# Side-chain changes in a nanobody against a HicB-like antitoxin

Target, a HicB-like antitoxin domain-containing protein (possibly a single domain of it): MNSMDYEVLLYKDEKGVFIAECVDLPGCISDGKTKQEAITNIREAILAYLESIKKETNELHSKAEIIKITI

Starting nanobody: EVQLVESGGGLVQPGGSLRLSCAASGVDVSRLGAGWFRQAPGKGREFVATHVDTEYIGRTNYADSVKGRFTISRDNAGNSVYLQMNSLRAEDTAVYYCLFYNLIRVPGKKYEFYWGQGTQVTVSS

Folding the sequences together gives this model.
């Protein structure tokens, strides 16, 4: 886990499903049938979201002429 | 297999407009989140816009630097996402990448991320 805190909005929808949205990472949204499940899922979703962005940044740099500069 | 084809980039003067398109094949994007990210030389890939439309929630988000100037939209029948960019500025110069993704947990399945290969947008006099 990095040293930054992530702010998450947690609420229930009209069907009783818990929704978790990461305020700091727009579009990073997850759900769960219980509050604890939604918290677990958004934690995993945040990590996956950040990892995907980091991976694609490194791959672009390695494939383009600039890639020989950074990965 | 999954393929994303981006188009609409190019060279434009400050104040101009461009419309980026991203068409997907090999996956049904109607149940996926969609987004646009950009990367300027020597910088990390940064968020531009996302559109999430699930059975539970609909959300459209924009980076503060593009609010009021850029509009994300999608055409599920055409399996596509778009970015309308108006009032372009020099600082908007970057390679723009489309993304389709799913962060809804499904037991036994990994999260999905499908990135385009990018289209160059250059805003210069």
């Amino acid at each position: 886990m990095n040293s930054m805190d992530y702010e998450v909005l947690l609420y229930k929808d009209e069907k009783g499903v818990f929704i978790a949205e990461c305020v700091d990472l727009p579009g990073c949204i997850s759900d769960g049938k219980t509050k604890q499940e939604a918290i677990t899922n958004i934690r995993e979703a945040i990590l996956a979201y950040l990892e995907s962005i980091k991976k694609e940044t490194n791959e672009l740099h390695s494939k383009a002429e600039i890639i020989k500069i950074t990965i | 297999e999954v393929q994303l084809v981006e188009s609409g980039g190019g060279l434009v003067q400050p104040g101009g407009s461009l419309r980026l398109s991203c068409a997907a094949s090999g996956v049904d994007v109607s149940r996926l989140g969609a987004g646009w990210f950009r990367q300027a030389p020597g910088k990390g890939r940064e968020f531009v816009a996302t559109h999430v439309d699930t059975e539970y929630i609909g959300r459209t988000n924009y980076a503060d630097s593009v609010k009021g100037r850029f509009t994300i939209s999608r055409d599920n029948a055409g399996n596509s996402v778009y970015l309308q960019m108006n009032s372009l500025r020099a600082e908007d110069t970057a390679v723009y990448y489309c993304l389709f993704y799913n962060l809804i947990r499904v037991p036994g399945k990994k999260y999905e991320f499908y990135w385009g290969q990018g289209t160059q947008v250059t805003v210069s006099s």

The site spanned a helical face of the target (Asn41 to Thr57), a loop (Pro26 to Cys28) and strands bearing Asp13, Ile19, Glu21, Ile29 and Asp31. The nanobody's CDR3 lay mainly along the helix and CDR2 over the strands, with framework residues contributing too.

All structures and effects on binding here were computed, not measured. Each round changed the template, the best design up to that point. Numbering is sequential along each chain rather than by an antibody scheme, and residues are the binder's unless marked as the target's.

## Round 1

Binding after Leu103Phe and Phe113Trp was predicted to be worse than the template's. Both original CDR3 residues lay against target Tyr49, with Leu103 also touching target Cys28 and Ala45. The larger rings may have crowded this patch, but the variant could not be placed reliably.

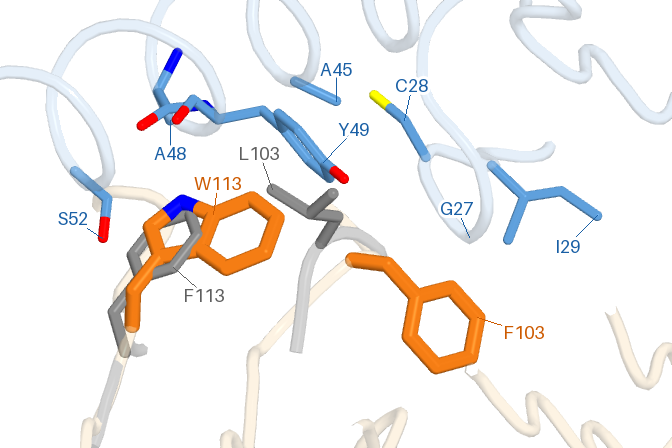
Leu103Phe and Phe113Trp near target Cys28, Ala45 and Tyr49, with old side chains gray, new ones orange and target residues blue. Only one of the repeated predictions is pictured each time, with dashes for its possible hydrogen bonds; the description keeps to bonds found in a majority of the models.

## Round 2

With Tyr101Leu, Leu103Tyr and Ile104Leu, the binder was expected to bind less tightly. In this CDR3 stretch, Tyr101 had hydrogen-bonded to the backbone of target Gly27, and Ile104 had rested on target Asp31. Leucine cannot make that side-chain bond, though with no dependable pose the cause stayed open.

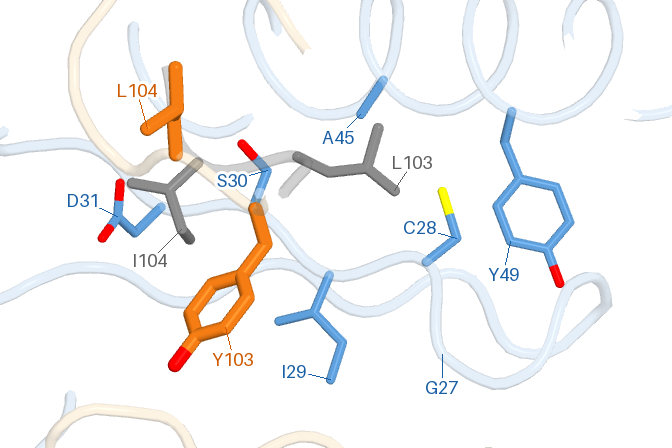
Leu103Tyr and Ile104Leu, overlaid on the earlier pose, near target Cys28, Asp31 and Tyr49.

## Round 3

Computed for Glu55Arg and Tyr111Phe: tighter binding to the target. In CDR2, Glu55 had lacked a steady partner, whereas Arg55 formed a salt bridge with target Asp13. Phe111 covered target Glu44, Ala45 and Ala48 as tyrosine had, and the Leu103 backbone gained a hydrogen bond to target Ser30. A positive charge plausibly suited the acidic strands, although neither change was tried alone. Both entered the template.

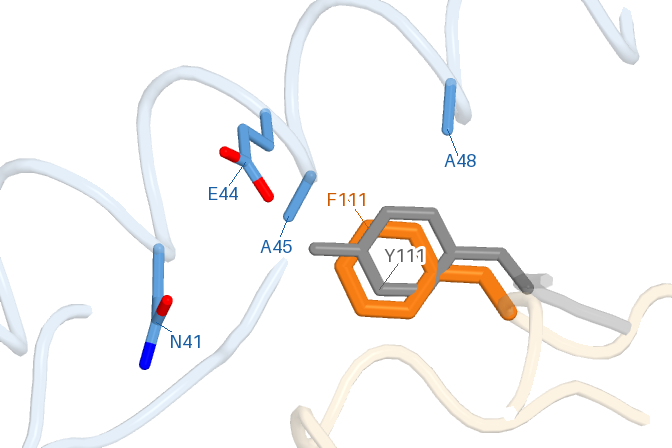
Tyr111Phe beside target Glu44, Ala45 and Ala48.

## Round 4

Due to Gly33Asn, Tyr56Phe and Lys110Pro, the predicted interaction was reinforced. Asn33 in CDR1 only grazed target Gly27 and Ile29, Phe56 lacked tyrosine's steady hold on target Ile19 and Ile29, and position 110 had no regular partner either way. Tyr101 newly reached target Tyr49, but the changed residues' own contacts did not explain the gain. All three changes were carried forward.

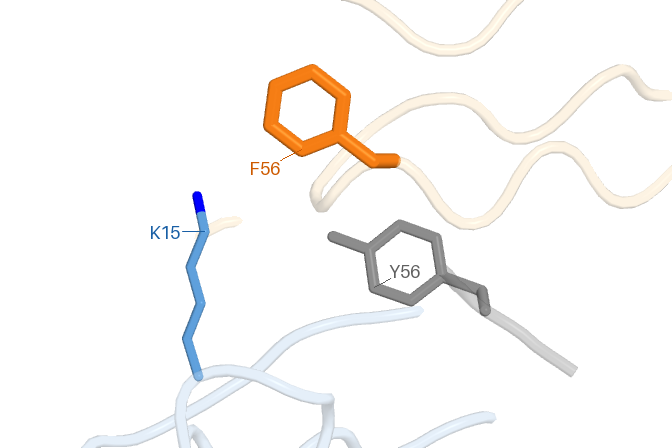
Tyr56Phe near target Lys15, with the old binder overlaid on the new pose.

## Round 5

In the Asn33Ser and Arg105Thr variant, modelled recognition of the target was far poorer. Thr105 hydrogen-bonded to target Asn41 but gave up arginine's salt bridge with target Glu44, and Ser33 made no lasting contact. Tyr101 and Leu103 also came off target Tyr49, so lost charge pairing and lost packing may both have mattered.

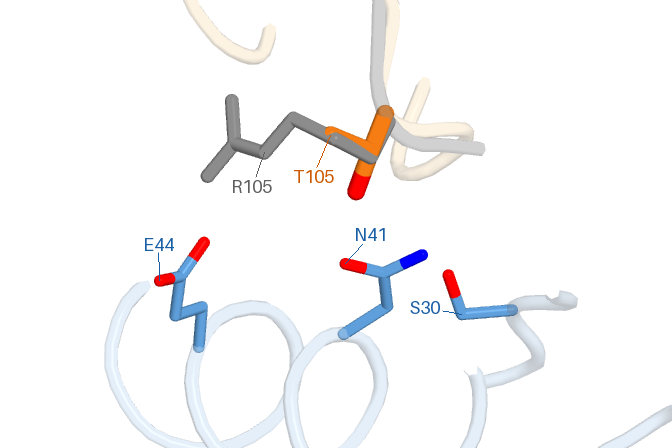
Arg105Thr beside target Asn41 and Glu44.

## Round 6

Introducing Asn33Asp, Arg55Tyr and Tyr101Ser gave a steep decline in predicted binding, and no trustworthy pose. In the template, Arg55 now paired with target Asp31 and leaned on target Ile19. Removing that positive charge while adding an acid probably suited the acidic site poorly, and serine offered little to replace the ring at 101.

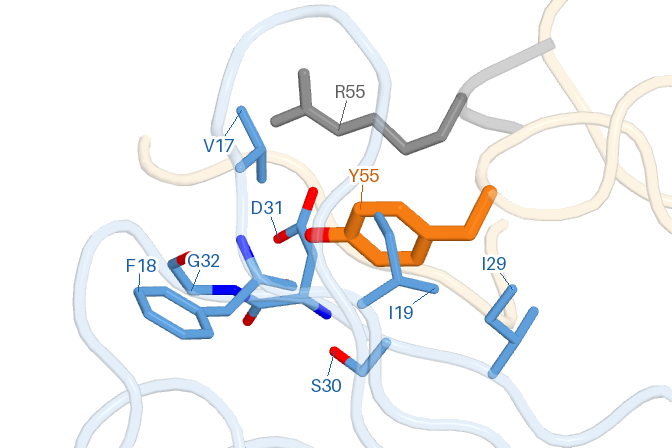
Arg55Tyr, overlaid on the earlier pose, near target Ile19 and Asp31.

## Round 7

Binding after Tyr101Phe, Leu103Ile and Arg105Lys was predicted to be much worse than the template's. Lys105 preserved the salt bridge with target Glu44. However, Phe101 lost the hydrogen bond to target Gly27, neither it nor Ile103 reached target Tyr49, and Ile104 left target Ser30 and Asp31. Keeping the charge was apparently insufficient with CDR3 packed more loosely.

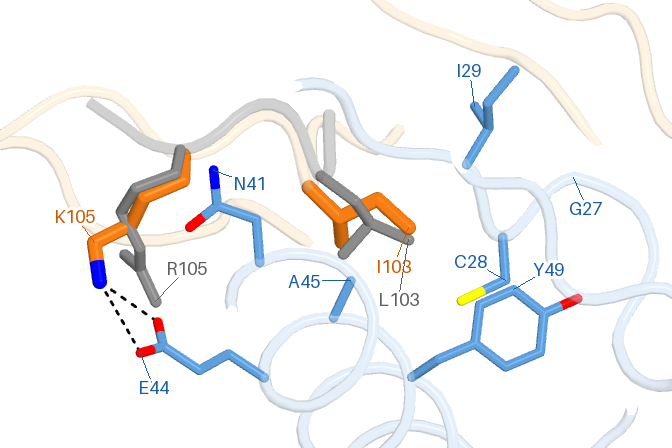
Leu103Ile and Arg105Lys near target Cys28, Glu44 and Tyr49.

## Round 8

With Leu103Ile, Ile104Val and Phe113Tyr, the binder was expected to bind far less tightly. The changes moved a branch toward the backbone at 103, shortened 104, and added a hydroxyl to the ring lying on target Ala48, Tyr49 and Ser52. Any of these could have spoiled a close fit; the pose was too uncertain to tell.

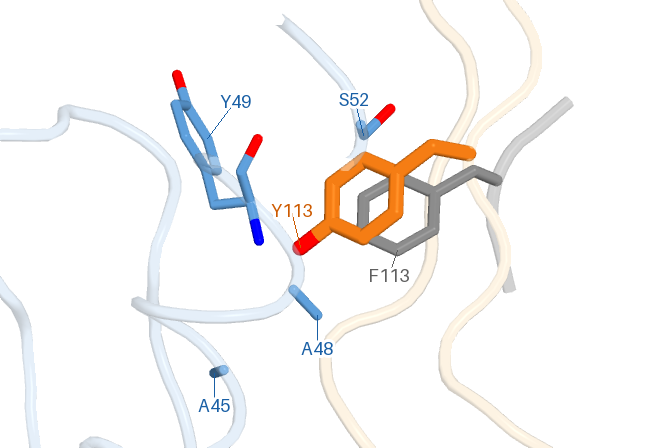
Phe113Tyr beside target Ala48, Tyr49 and Ser52.

## Round 9

Computed for Ile57Phe, Tyr101Thr and Ile104Arg: weaker binding to the target. Arg104 gained a salt bridge with target Asp31, but Phe57 lost isoleucine's contact with target Ile29. Thr101 merely brushed target Gly27, and both it and Leu103 were off target Tyr49. The lost packing seemingly outweighed the new charge pair.

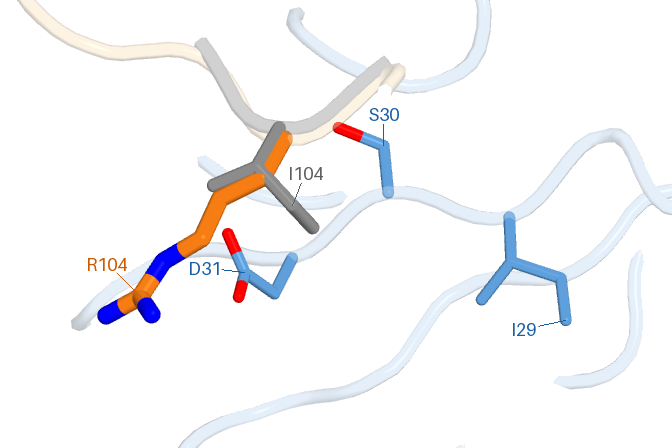
Ile104Arg beside target Ser30 and Asp31.

## Round 10

Due to Asn33Leu, Phe56Leu and Leu103Arg, the predicted interaction was severely undermined, and no reliable pose emerged. Positions 33 and 56 had contributed little contact in the template. Arginine at 103 was the likeliest culprit, bringing a charge to the largely nonpolar patch of target Cys28, Ala45 and Tyr49.

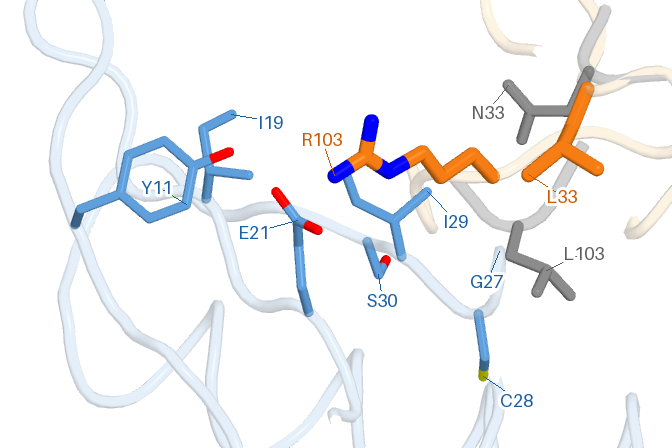
Leu103Arg and Asn33Leu, overlaid on the earlier pose, near target Gly27, Cys28 and Ile29.

## Round 11

In the Asp53Ser, Ile57Gly and Tyr101Phe variant, modelled recognition of the target was better. Phe101 lost the hydroxyl's bond to the backbone of target Gly27 but, unlike in round 7, stayed on target Tyr49. Asn33 now bonded to that backbone instead, and Arg55 paired with both target Asp13 and Asp31. Ser53 and Gly57 had no steady partners, though removing an acid and freeing the CDR2 backbone may have helped. All three changes joined the template.

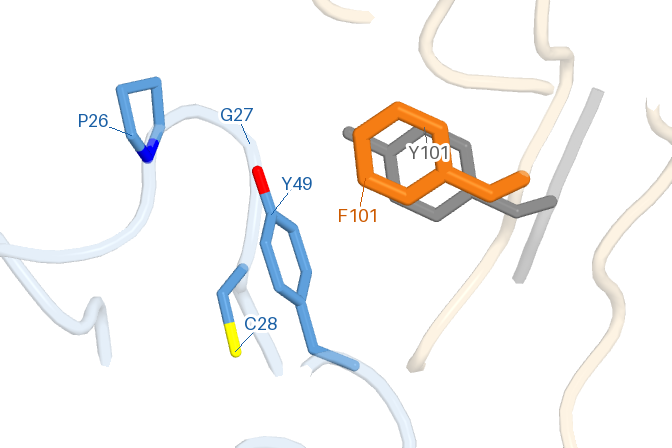
Tyr101Phe beside target Gly27 and Tyr49.

## Round 12

Introducing Phe56Trp, Arg59Glu and Phe101Ser produced a large drop in predicted binding. Phe56 had by now settled on target Ile19 and Ile29, and tryptophan extended this to target Ser30 and Asp31. But Glu59 forfeited the salt bridge with target Glu21, Ser101 lost the ring's contacts, and Leu103 left target Tyr49. The broader packing evidently could not compensate.

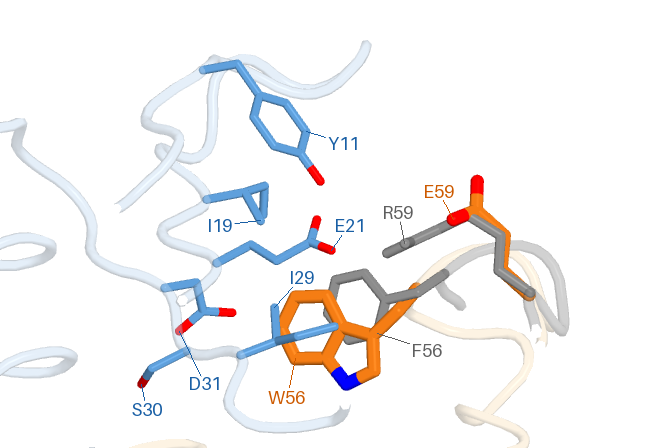
Phe56Trp and Arg59Glu near target Ile19, Glu21 and Ile29.

## Round 13

Binding after Arg55Glu, Gly58Ser and Phe101Tyr was predicted to be worse than the template's. Glu55 replaced arginine's salt bridges with a negative charge close to target Asp31, a likely source of repulsion. Tyr101 regained its hydrogen bond to target Gly27 while Asn33 lost its own, and position 58 remained without a partner.

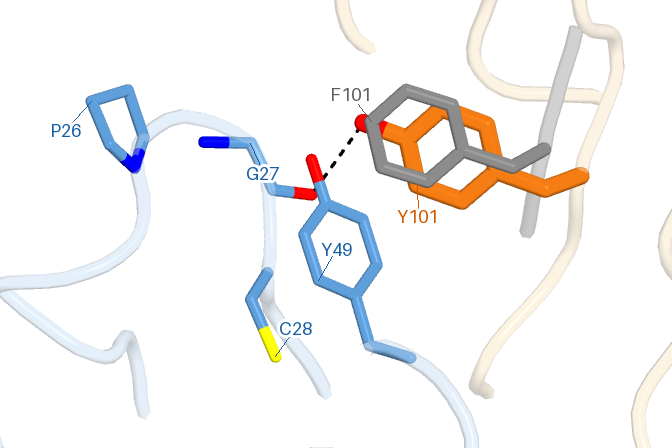
Phe101Tyr beside target Gly27 and Tyr49.

## Round 14

With Arg105Tyr and Phe111Ile, the binder was expected to bind much less tightly. The changes removed the charge facing target Glu44 and the flat ring covering target Ala45 and Ala48. Both losses could have loosened CDR3 from the helix, but no convincing pose was available to check.

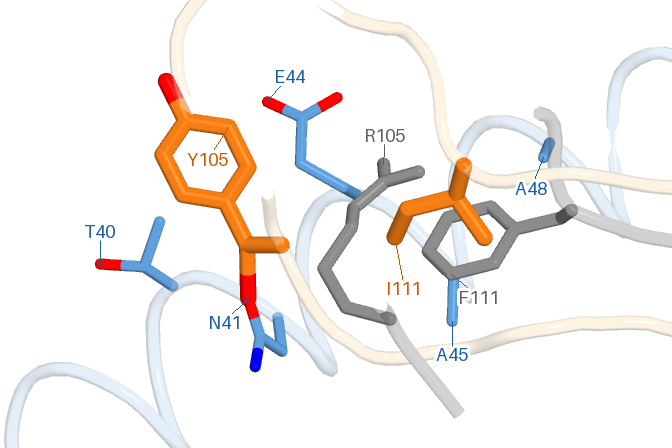
Phe111Ile and Arg105Tyr near target Asn41, Glu44 and Ala48.

## Round 15

Computed for Ile104Arg and Arg105Ser: far weaker binding to the target. Arg104 exchanged packing against target Ser30 and Asp31 for a salt bridge with the latter. Ser105 still touched target Asn41 but could not form arginine's bridge to target Glu44. Net charge was unchanged, suggesting that where the charge sat mattered.

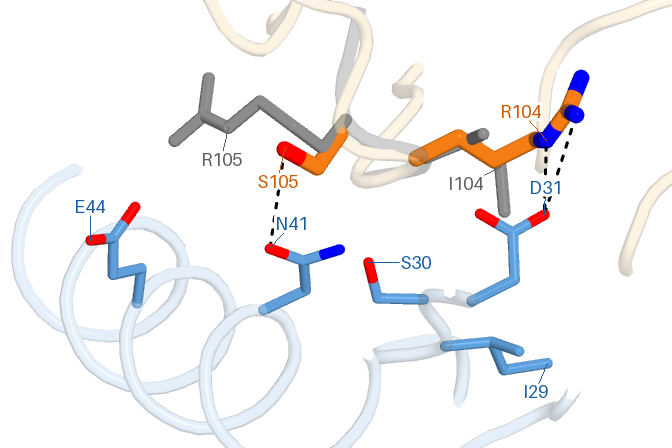
Ile104Arg and Arg105Ser near target Asp31, Asn41 and Glu44.

## Round 16

Due to Arg59Tyr and Phe101Glu, the predicted interaction was badly undermined. Tyrosine removed the charge paired with target Glu21, and glutamate put an acid where a ring had lain on target Gly27 and Tyr49. Either could have been costly, but the variant's placement was uncertain.

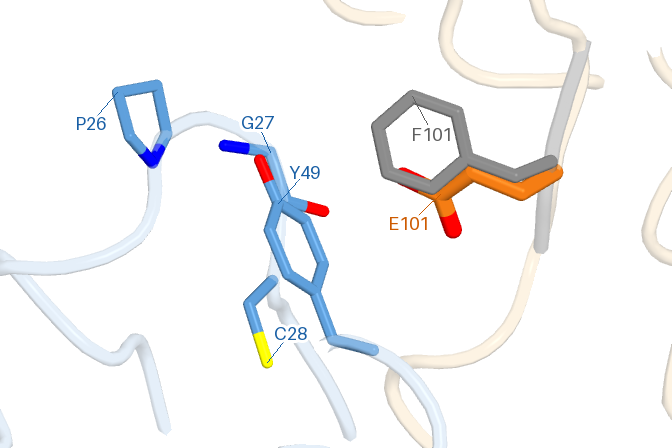
Phe101Glu, overlaid on the earlier pose, near target Gly27 and Tyr49.

## Round 17

In the Arg55Gln, Phe101Trp and Leu103Val variant, modelled recognition of the target was much poorer. Trp101 kept the ring contacts and hydrogen-bonded to target Gly27. However, neutral Gln55 lost the salt bridges and only skimmed target Asp31, while the shorter Val103 missed target Tyr49. Those losses probably dominated.

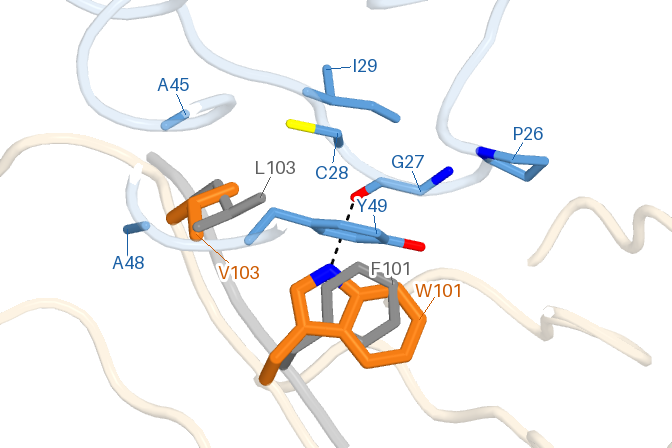
Leu103Val and Phe101Trp near target Gly27, Cys28 and Tyr49.

## Round 18

Introducing Thr50Trp, Val52Leu and Leu103Phe brought a sharp decline in predicted binding. In CDR2, Trp50 spread from target Pro26 onto Gly27 and Leu52 settled on target Ile29, while Phe103 kept leucine's contacts. Yet Asn33 lost its hydrogen bond, Asn61 left target Pro26, and Phe101 left target Tyr49. The added bulk may have displaced these neighbors.

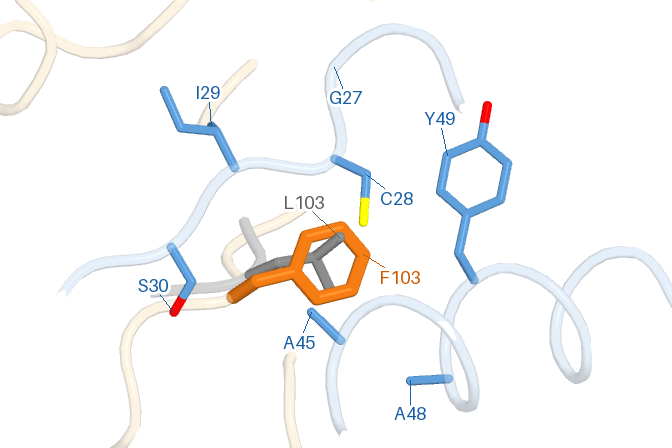
Leu103Phe beside target Cys28, Ala45 and Tyr49.

## Round 19

Binding after Asn33Ser, Phe56Trp and Phe113Glu was predicted to be far worse than the template's, with no credible pose. Serine might not reach target Gly27 as asparagine had, and tryptophan enlarged the ring over target Ile19 and Ile29. Glutamate seemed the poorest match, replacing the ring on target Ala48 and Tyr49 with a charge.

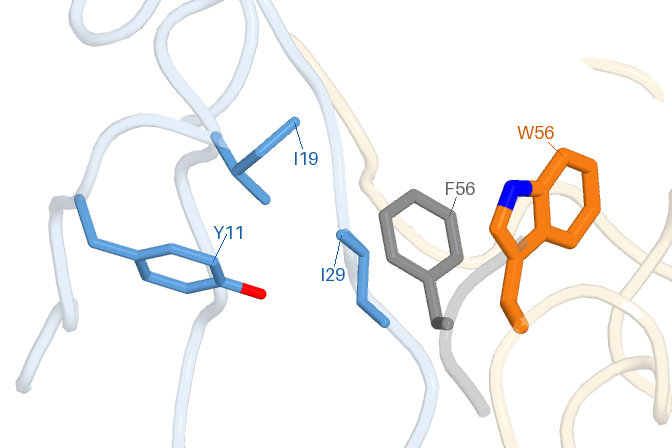
Phe56Trp, overlaid on the earlier pose, near target Tyr11, Ile19 and Ile29.

## The resulting design

The round 11 design was the best overall: EVQLVESGGGLVQPGGSLRLSCAASGVDVSRLNAGWFRQAPGKGREFVATHVSTRFGGRTNYADSVKGRFTISRDNAGNSVYLQMNSLRAEDTAVYYCLFFNLIRVPGKPFEFYWGQGTQVTVSS

It carried Gly33Asn, Asp53Ser, Glu55Arg, Tyr56Phe, Ile57Gly, Tyr101Phe, Lys110Pro and Tyr111Phe. Its predicted binding was far better than the starting nanobody's, and its interface was modelled with confidence.

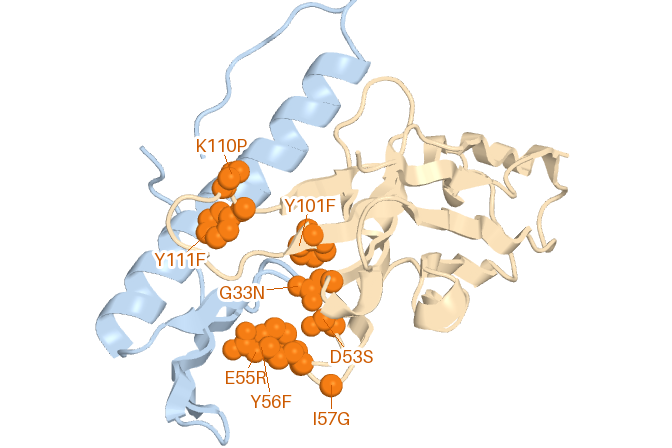
The final complex, with the target pale blue, the binder pale orange and side chains differing from the start as orange spheres.

## What the target wants

Since changes always came in groups, these preferences are inferences. The predictions favored positive charge facing the target's acids: Arg55 at target Asp13 and Asp31, Arg59 at target Glu21, and Arg105 at target Glu44.

They also favored a close nonpolar fit around target Ala45, Ala48 and Tyr49, supplied by phenylalanines at 101, 111 and 113 and leucine at 103. Ile104 and Phe56 covered the strands, and Asn33 bonded to the backbone of target Gly27. Framework Phe37, Arg45, Phe47 and Trp115 contacted target Ile53, Glu56, Pro26 and Ser52, respectively, but were never varied.

The predictions argued against acidic or neutral replacements at 55 and 59, small or charged residues at 101, extra bulk at 50 and 52, and moving the charge from 105 to 104. Every variant that replaced Leu103, Arg105 or Phe113 had weaker predicted binding, even when the substitution was conservative.